Side-chain replacements in a minibinder for a Pedobacter DUF4142 protein

The target is a DUF4142 domain-containing protein from Pedobacter, possibly just one domain of it. The site spans several helices, adjoining loops and a short strand near the end of the chain, and offers aromatic, aliphatic and charged side chains.

Target sequence: MSLQSIRIYVLMVAVLTATACKFQQNSPEEYFDQAALNTNDISRFGTYYFEGYQKYLKSTSGSGKVTSCEEYLKNSISRAENNLEKVKQLKQTTETRQMLEASIALHSYVLTSYKSEHLEIAKMIDMHEPEAQINQALTSLDNKPYNAFIDKYNKLWKLASKYAKDNKIEVEEMPF

The starting binder has 64 residues, with a strand and a loop leading into two helices: MPPLRRRRKPNTILVPSSPPSEAYLDALEHLYAEIGDPSAYTARELVDAAAEYAEAVRRARGRR

In silico complex, binder last:
Amino acid sequence: MSLQSIRIYVLMVAVLTATACKFQQNSPEEYFDQAALNTNDISRFGTYYFEGYQKYLKSTSGSGKVTSCEEYLKNSISRAENNLEKVKQLKQTTETRQMLEASIALHSYVLTSYKSEHLEIAKMIDMHEPEAQINQALTSLDNKPYNAFIDKYNKLWKLASKYAKDNKIEVEEMPF
Amino acid sequence: MPPLRRRRKPNTILVPSSPPSEAYLDALEHLYAEIGDPSAYTARELVDAAAEYAEAVRRARGRR
């Protein structure tokens, strides 16, 4: 058995065990982690999202497993859908409802746009359509849709920060 | 005063800024490229690993 096969097996087992625990009574830390920390995959929107793809290509020198923008985006969608499902499965309580609803709203908004406007731009990039046409589509995302995204993002994190404080979850912001 | 030692057993959750920094998001992209399937890890494991990578990159650049 190769070392790579062992790593794949361990990763698959870890995923199965994580999903098996989703219906237990949830700790305040689990609510915070699932609703707020799991927004990593939806932290970029519009032009910033596609800059992330360009950085991925540079990071792998073009030799990574993912070599198309559409596939990169589909992976982002898959991760975000998994995270949204985790949030939806959390038991809503009076204390958690606002944070969970904000998390669901943010995930749903971003996923809807990833599956529509972002997907169309990803296809344009992969088809090597003219840069001016791609930039025009990005400009449409970077105006009102970006503002809606950032408003939902900030609303979630304000609620999550309050939730953490109310539950004595100690947080430390990254120095960068 | 220089930063002291690593944090002890964490009761403290490390969180990104809002919105997250480019350094953190770049580290997360690098991490995803290496691990293949982020869904096999908890949110805290991913945040901690990305932060550790971002700090290492920052230190390497600061030496120049």

All structures and binding outcomes here come from computer prediction, and none has been measured in an experiment. Each variant is compared with the working design, the best so far.

What does Ile13Val do in the binder's strand?

Prediction: The variant is expected to bind about as well as the starting design, so Ile13 stays. Valine gives up isoleucine's packing against target Phe32 and Ile169 but keeps the backbone hydrogen bonds to target Glu170 and Glu172. That strand pairing seems to tolerate a slightly smaller hydrophobic side chain.

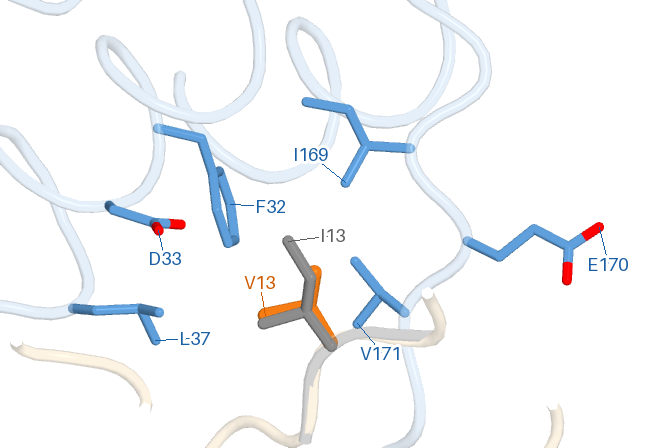
Ile13Val near target Phe32, Ile169 and Glu170, with the old side chain gray, the new one orange and target residues blue. Only one of the repeated predictions is pictured each time, with dashes for its possible hydrogen bonds; the description keeps to bonds found in a majority of the models.

How does Ser21Val fare in the loop before the first helix?

Prediction: It is expected to be a weaker binder and is set aside. Ser21 hydrogen-bonds to the backbone of target Phe176, whereas the valine variant cannot be placed reliably on the target. Valine has no hydroxyl, so losing that bond is a plausible cause.

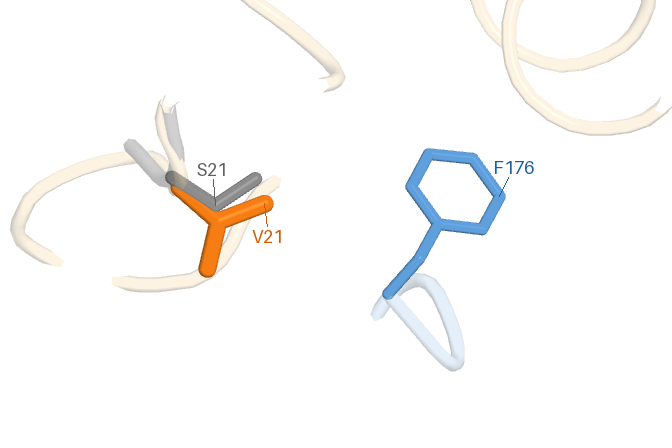
Ser21Val beside target Phe176.

What follows from Val47Leu in the second helix?

Prediction: This variant is expected to be a stronger binder and becomes the working design. Val47 only grazes target Leu37, Asn40 and Met174, while the longer leucine settles against Leu37 and Met174, probably filling a hydrophobic gap. Elsewhere, binder Ile13 trades target Ile169 for Leu37, and binder Leu25 gains target Ser43 and Tyr48. Binder Pro16 leaves target Met174, and binder Glu22 loses its salt bridge to target Lys55.

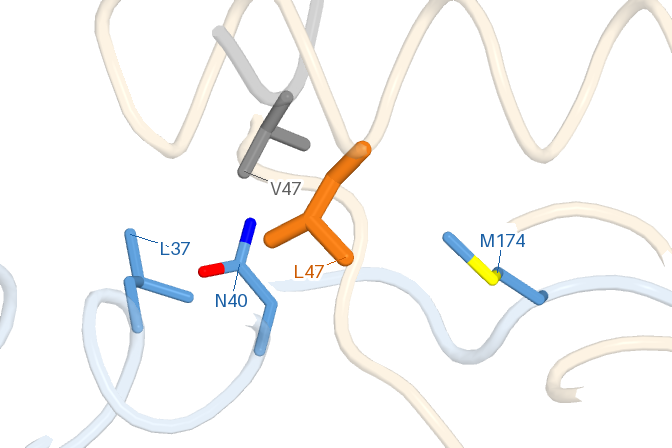
Val47Leu among target Leu37, Asn40 and Met174.

And Ala43Glu, one turn earlier in that helix?

Prediction: A much weaker binder is expected, and alanine stays. Ala43 rests against target Leu37, but with glutamate no dependable pose emerges. A longer, charged side chain probably suits this hydrophobic contact poorly, and nearby target Asp41 may repel it.

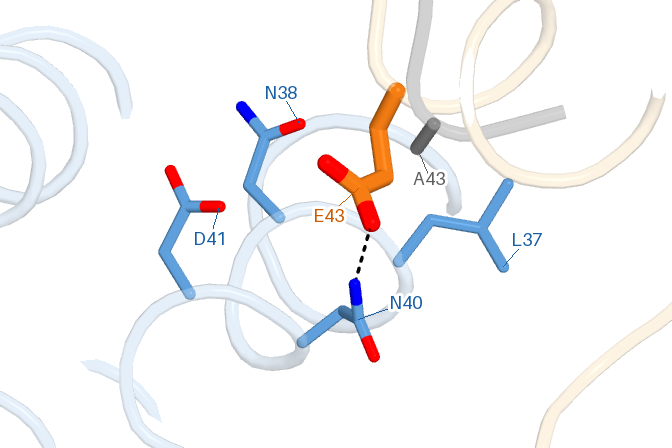
Ala43Glu with target Leu37, Asn38, Asn40 and Asp41.

What happens with Ala23Trp in the first helix?

Prediction: The variant is expected to be a far weaker binder and is dropped. Both alanine and tryptophan lie against target Phe176, and binder Thr12 even gains a contact with target Glu170. The contacts do not explain the decline, though the large ring may be hard to accommodate.

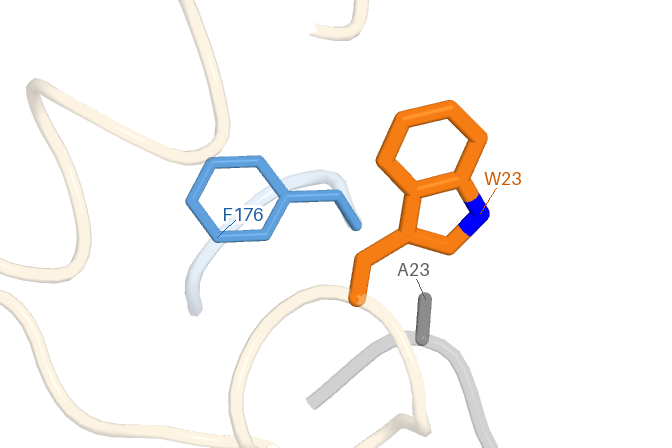
Ala23Trp beside target Phe176.

Does Arg6Lys, in the binder's opening loop, change anything?

Prediction: Expected binding is essentially unchanged, and Arg6 remains. Arginine has no persistent target contact, and lysine merely brushes target Glu172. Exchanging one flexible positive side chain for another appears to matter little here.

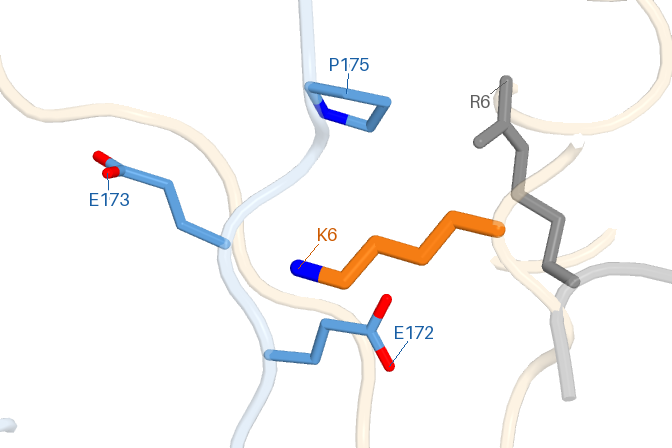
Arg6Lys near target Glu172, Glu173 and Pro175.

What is the effect of Glu29Leu in the first helix?

Prediction: The variant is expected to be a comparable binder, so the working design keeps Glu29. Glutamate lies against target Gly52 and Lys55 and forms a salt bridge with the lysine. Leucine forfeits the bridge but keeps both packing contacts and adds target Arg44 and Glu51. The extra packing may offset the lost charge pair.

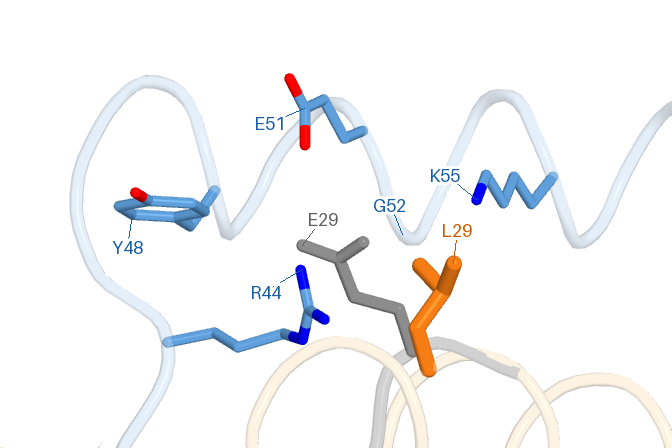
Glu29Leu among target Arg44, Glu51, Gly52 and Lys55.

Back in the opening loop, what about Arg6Tyr?

Prediction: This one is expected to be a much weaker binder and is discarded. Its placement on the target is uncertain, and since Arg6 has no lasting contact to lose, the contacts offer no explanation. Given the lysine result, positive charge may matter near the target's acidic strand, but that is conjecture.

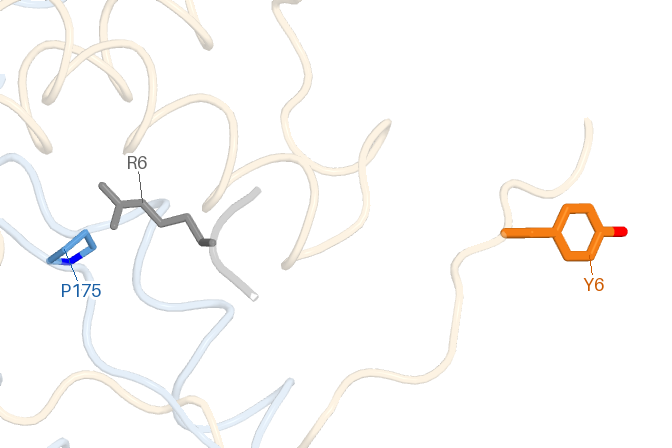
Arg6Tyr near target Pro175, with the variant laid onto the earlier design's pose.

How does the strand respond to Val15Ala?

Prediction: A far weaker binder is expected, so Val15 stays. Valine nestles among target Phe32, Trp157, Val171 and Glu173 while its backbone pairs with target Glu172 and Met174. The alanine variant has no reliable bound arrangement. A lone methyl group probably leaves this hydrophobic pocket underfilled, and alanine also favors strands less than valine does.

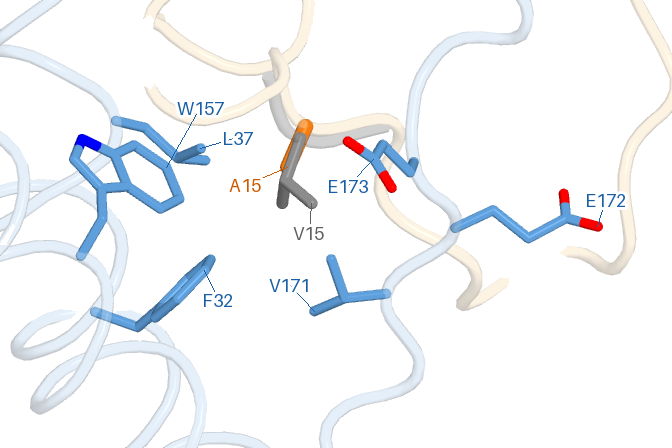
Val15Ala among target Phe32, Trp157, Val171 and Glu173.

What comes of Pro20Trp in the loop after the strand?

Prediction: The variant is expected to be a much weaker binder and is not kept. Pro20 sits against target Tyr153, a common pairing of proline with an aromatic ring. Tryptophan yields no trustworthy pose, perhaps because it adds bulk while removing proline's restraint on the loop.

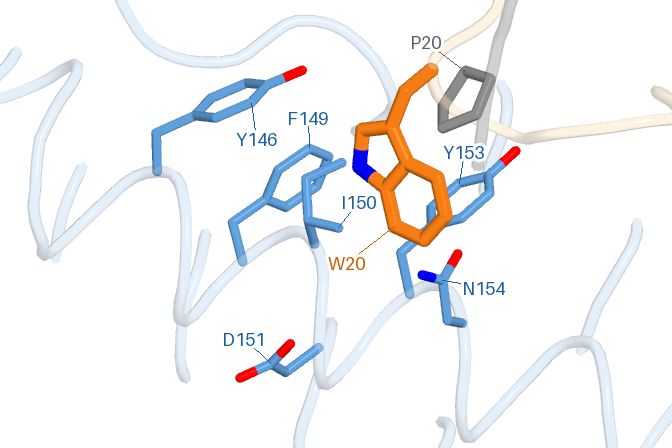
Pro20Trp near target Ile150, Tyr153 and Asn154, with the variant laid onto the earlier design's pose.

Returning to the strand, what does Ile13Ser do?

Prediction: It is expected to be a far weaker binder, and isoleucine stays. In the working design, Ile13 touches target Phe32 and Leu37 and pairs through its backbone with target Glu170 and Glu172. With serine, the binder's position is uncertain. Since valine is tolerated in the starting design, this spot seems to need a hydrophobic, strand-favoring residue more than isoleucine itself.

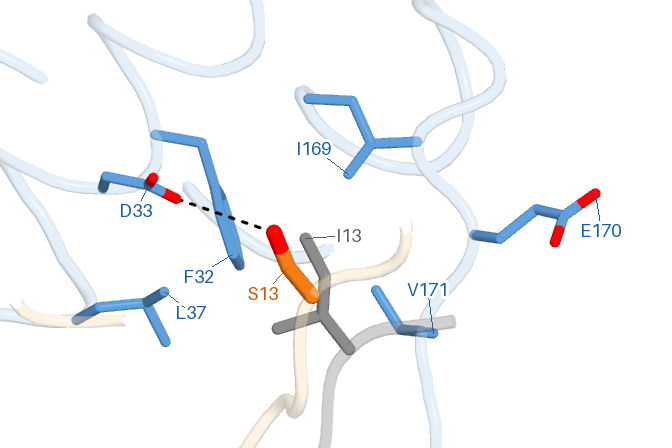
Ile13Ser near target Phe32, Leu37 and Glu170.

How does Leu47Tyr compare in the second helix?

Prediction: A much weaker binder is expected, and the replacement is left behind. Leucine contacts target Leu37 and Met174, while tyrosine contacts Leu37 and Asn40. Binder Leu25 gains target Arg44, but binder Val15 loses target Phe32 and Glu173. The ring may be too large for the gap, disturbing the strand's fit.

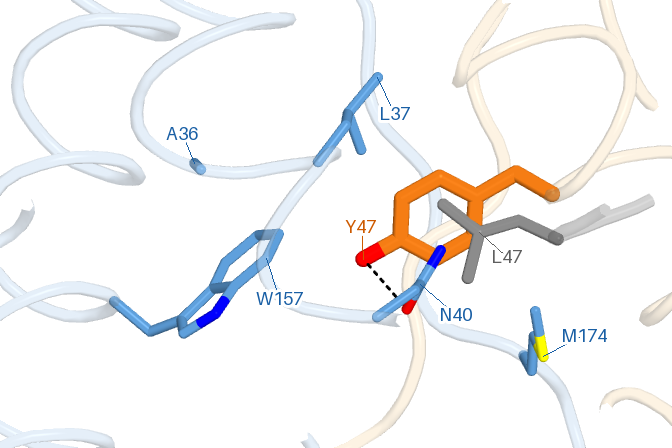
Leu47Tyr among target Leu37, Asn40, Trp157 and Met174.

And Leu47Ser at the same position?

Prediction: The variant is expected to be a weaker binder, so Leu47 stays. Serine hardly reaches target Leu37, Asn40 or Met174, and binder Val15 loses target Glu173. Taken together, the results suggest that serine and valine are too short here, tyrosine is too bulky and leucine fits.

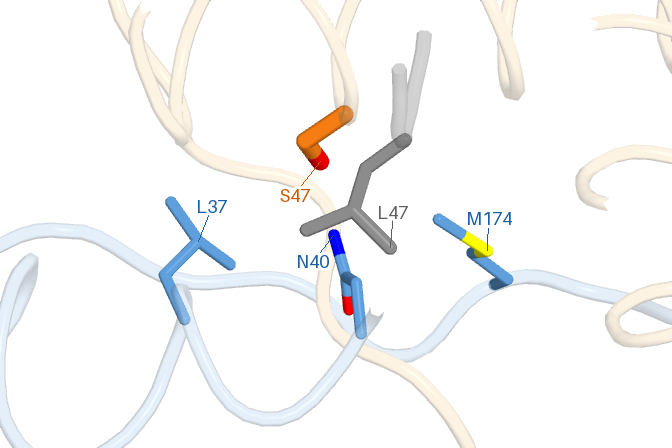
Leu47Ser among target Leu37, Asn40 and Met174.

What does Tyr24Trp bring to the first helix?

Prediction: It is expected to be a far weaker binder and is set aside. Tryptophan, like tyrosine, lies against target Met174 and Phe176. Binder Thr12 gains target Glu170, while binder Val15 loses target Glu173. Binder Glu22 regains its salt bridge to target Lys55 but nears the like-charged target Glu51. These mixed shifts give no clear cause, although the larger ring may unsettle the fit.

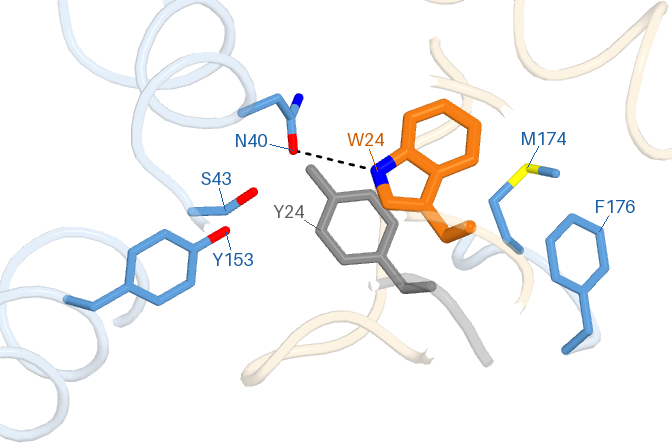
Tyr24Trp near target Ser43, Met174 and Phe176.

What about Tyr24Met?

Prediction: Here a weaker binder is expected, and Tyr24 remains. Methionine also keeps the contacts with target Met174 and Phe176, so these cannot account for the difference. Both replacements lack tyrosine's ring shape and hydroxyl, either of which could matter near target Asn40 and Ser43.

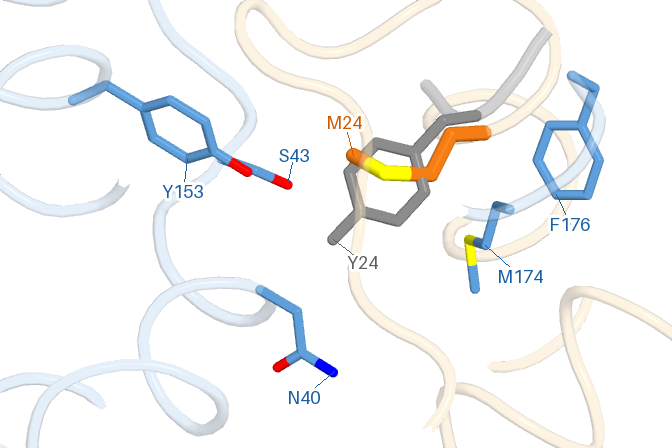
Tyr24Met near target Asn40, Ser43, Met174 and Phe176.

How does Ser17Pro play out in the loop after the strand?

Prediction: The variant is expected to be a stronger binder and becomes the working design, carrying Leu47 with it. Ser17 only skims target Tyr153 and Phe176, whereas Pro17 forms a backbone hydrogen bond to Tyr153. Binder Tyr24 also gains packing against target Ser43. Proline probably stiffens the loop in a shape that presents its carbonyl to the tyrosine hydroxyl.

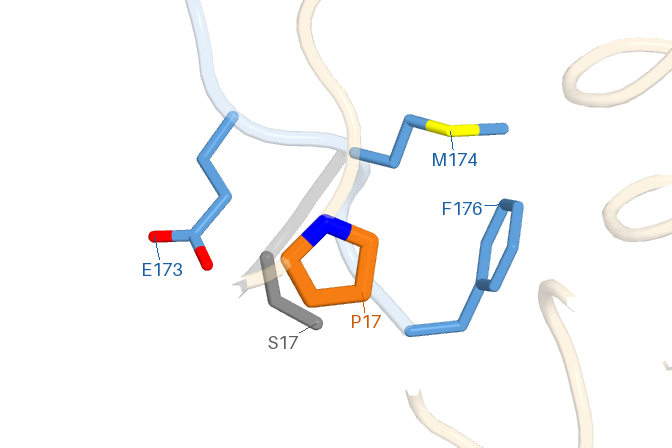
Ser17Pro near target Glu173, Met174 and Phe176.

What results from Arg44Lys in the binder's second helix?

Prediction: It is expected to be a much weaker binder, so arginine stays. Binder Arg44 forms a salt bridge with target Asp33, but lysine makes only a backbone hydrogen bond there. Binder Pro16 and Tyr24 gain target Asn40, and binder Glu22 pairs with target Lys55. Meanwhile binder Pro17, Ser18 and Pro19 lose their links to target Tyr153, Asn154 and Ile150, respectively. Arginine's longer reach and broad charged tip may help hold the whole binder in position.

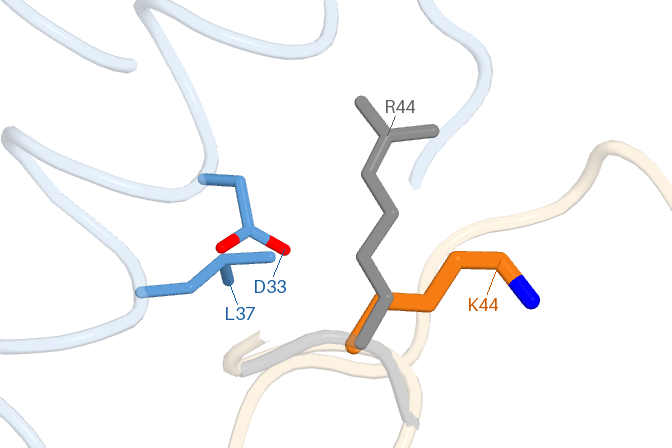
Arg44Lys beside target Asp33 and Leu37, with the old binder laid onto the new pose.

The best design overall combines Val47Leu and Ser17Pro. It is expected to be a much stronger binder than the starting design, and its interface is modelled with confidence.

Final sequence: MPPLRRRRKPNTILVPPSPPSEAYLDALEHLYAEIGDPSAYTARELLDAAAEYAEAVRRARGRR

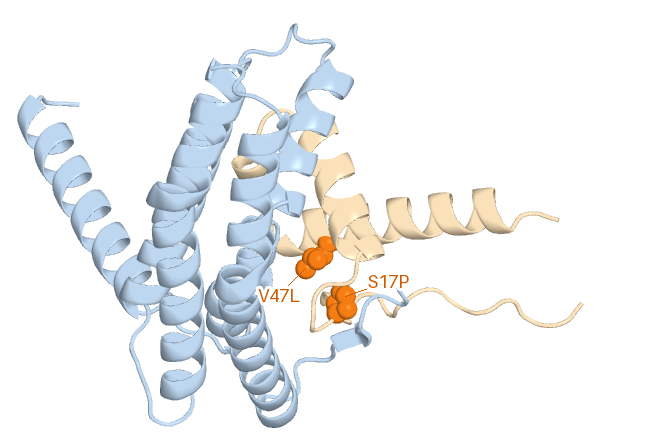
The final complex, with the target pale blue, the binder pale orange and the side chains that differ from the start as orange spheres.

For this target, the predictions favor a binder strand that pairs with the backbone of target Glu170, Glu172 and Met174. It carries isoleucine or valine at binder position 13 and valine at 15, near target Phe32 and Trp157. The following loop does best with prolines at 17 and 20 beside target Tyr153, and with a serine at 21 that bonds to the backbone of target Phe176.

In the binder's helices, the predictions favor small alanines at 23 and 43, tyrosine at 24 beside target Ser43 and Met174, and arginine at 44 facing target Asp33. Position 47 prefers a medium-sized aliphatic side chain, leucine, although in the final model its packing partner is target Asn40 rather than Leu37 and Met174. Binder position 29 accepts glutamate or leucine, and position 6 accepts arginine or lysine.

The predictions argue against introducing bulky aromatics at binder positions 6, 20, 23 and 47, or tryptophan or methionine at 24. They also disfavor very small side chains at 13, 15 and 47, valine at 21, glutamate at 43 and lysine at 44, even though it preserves arginine's charge.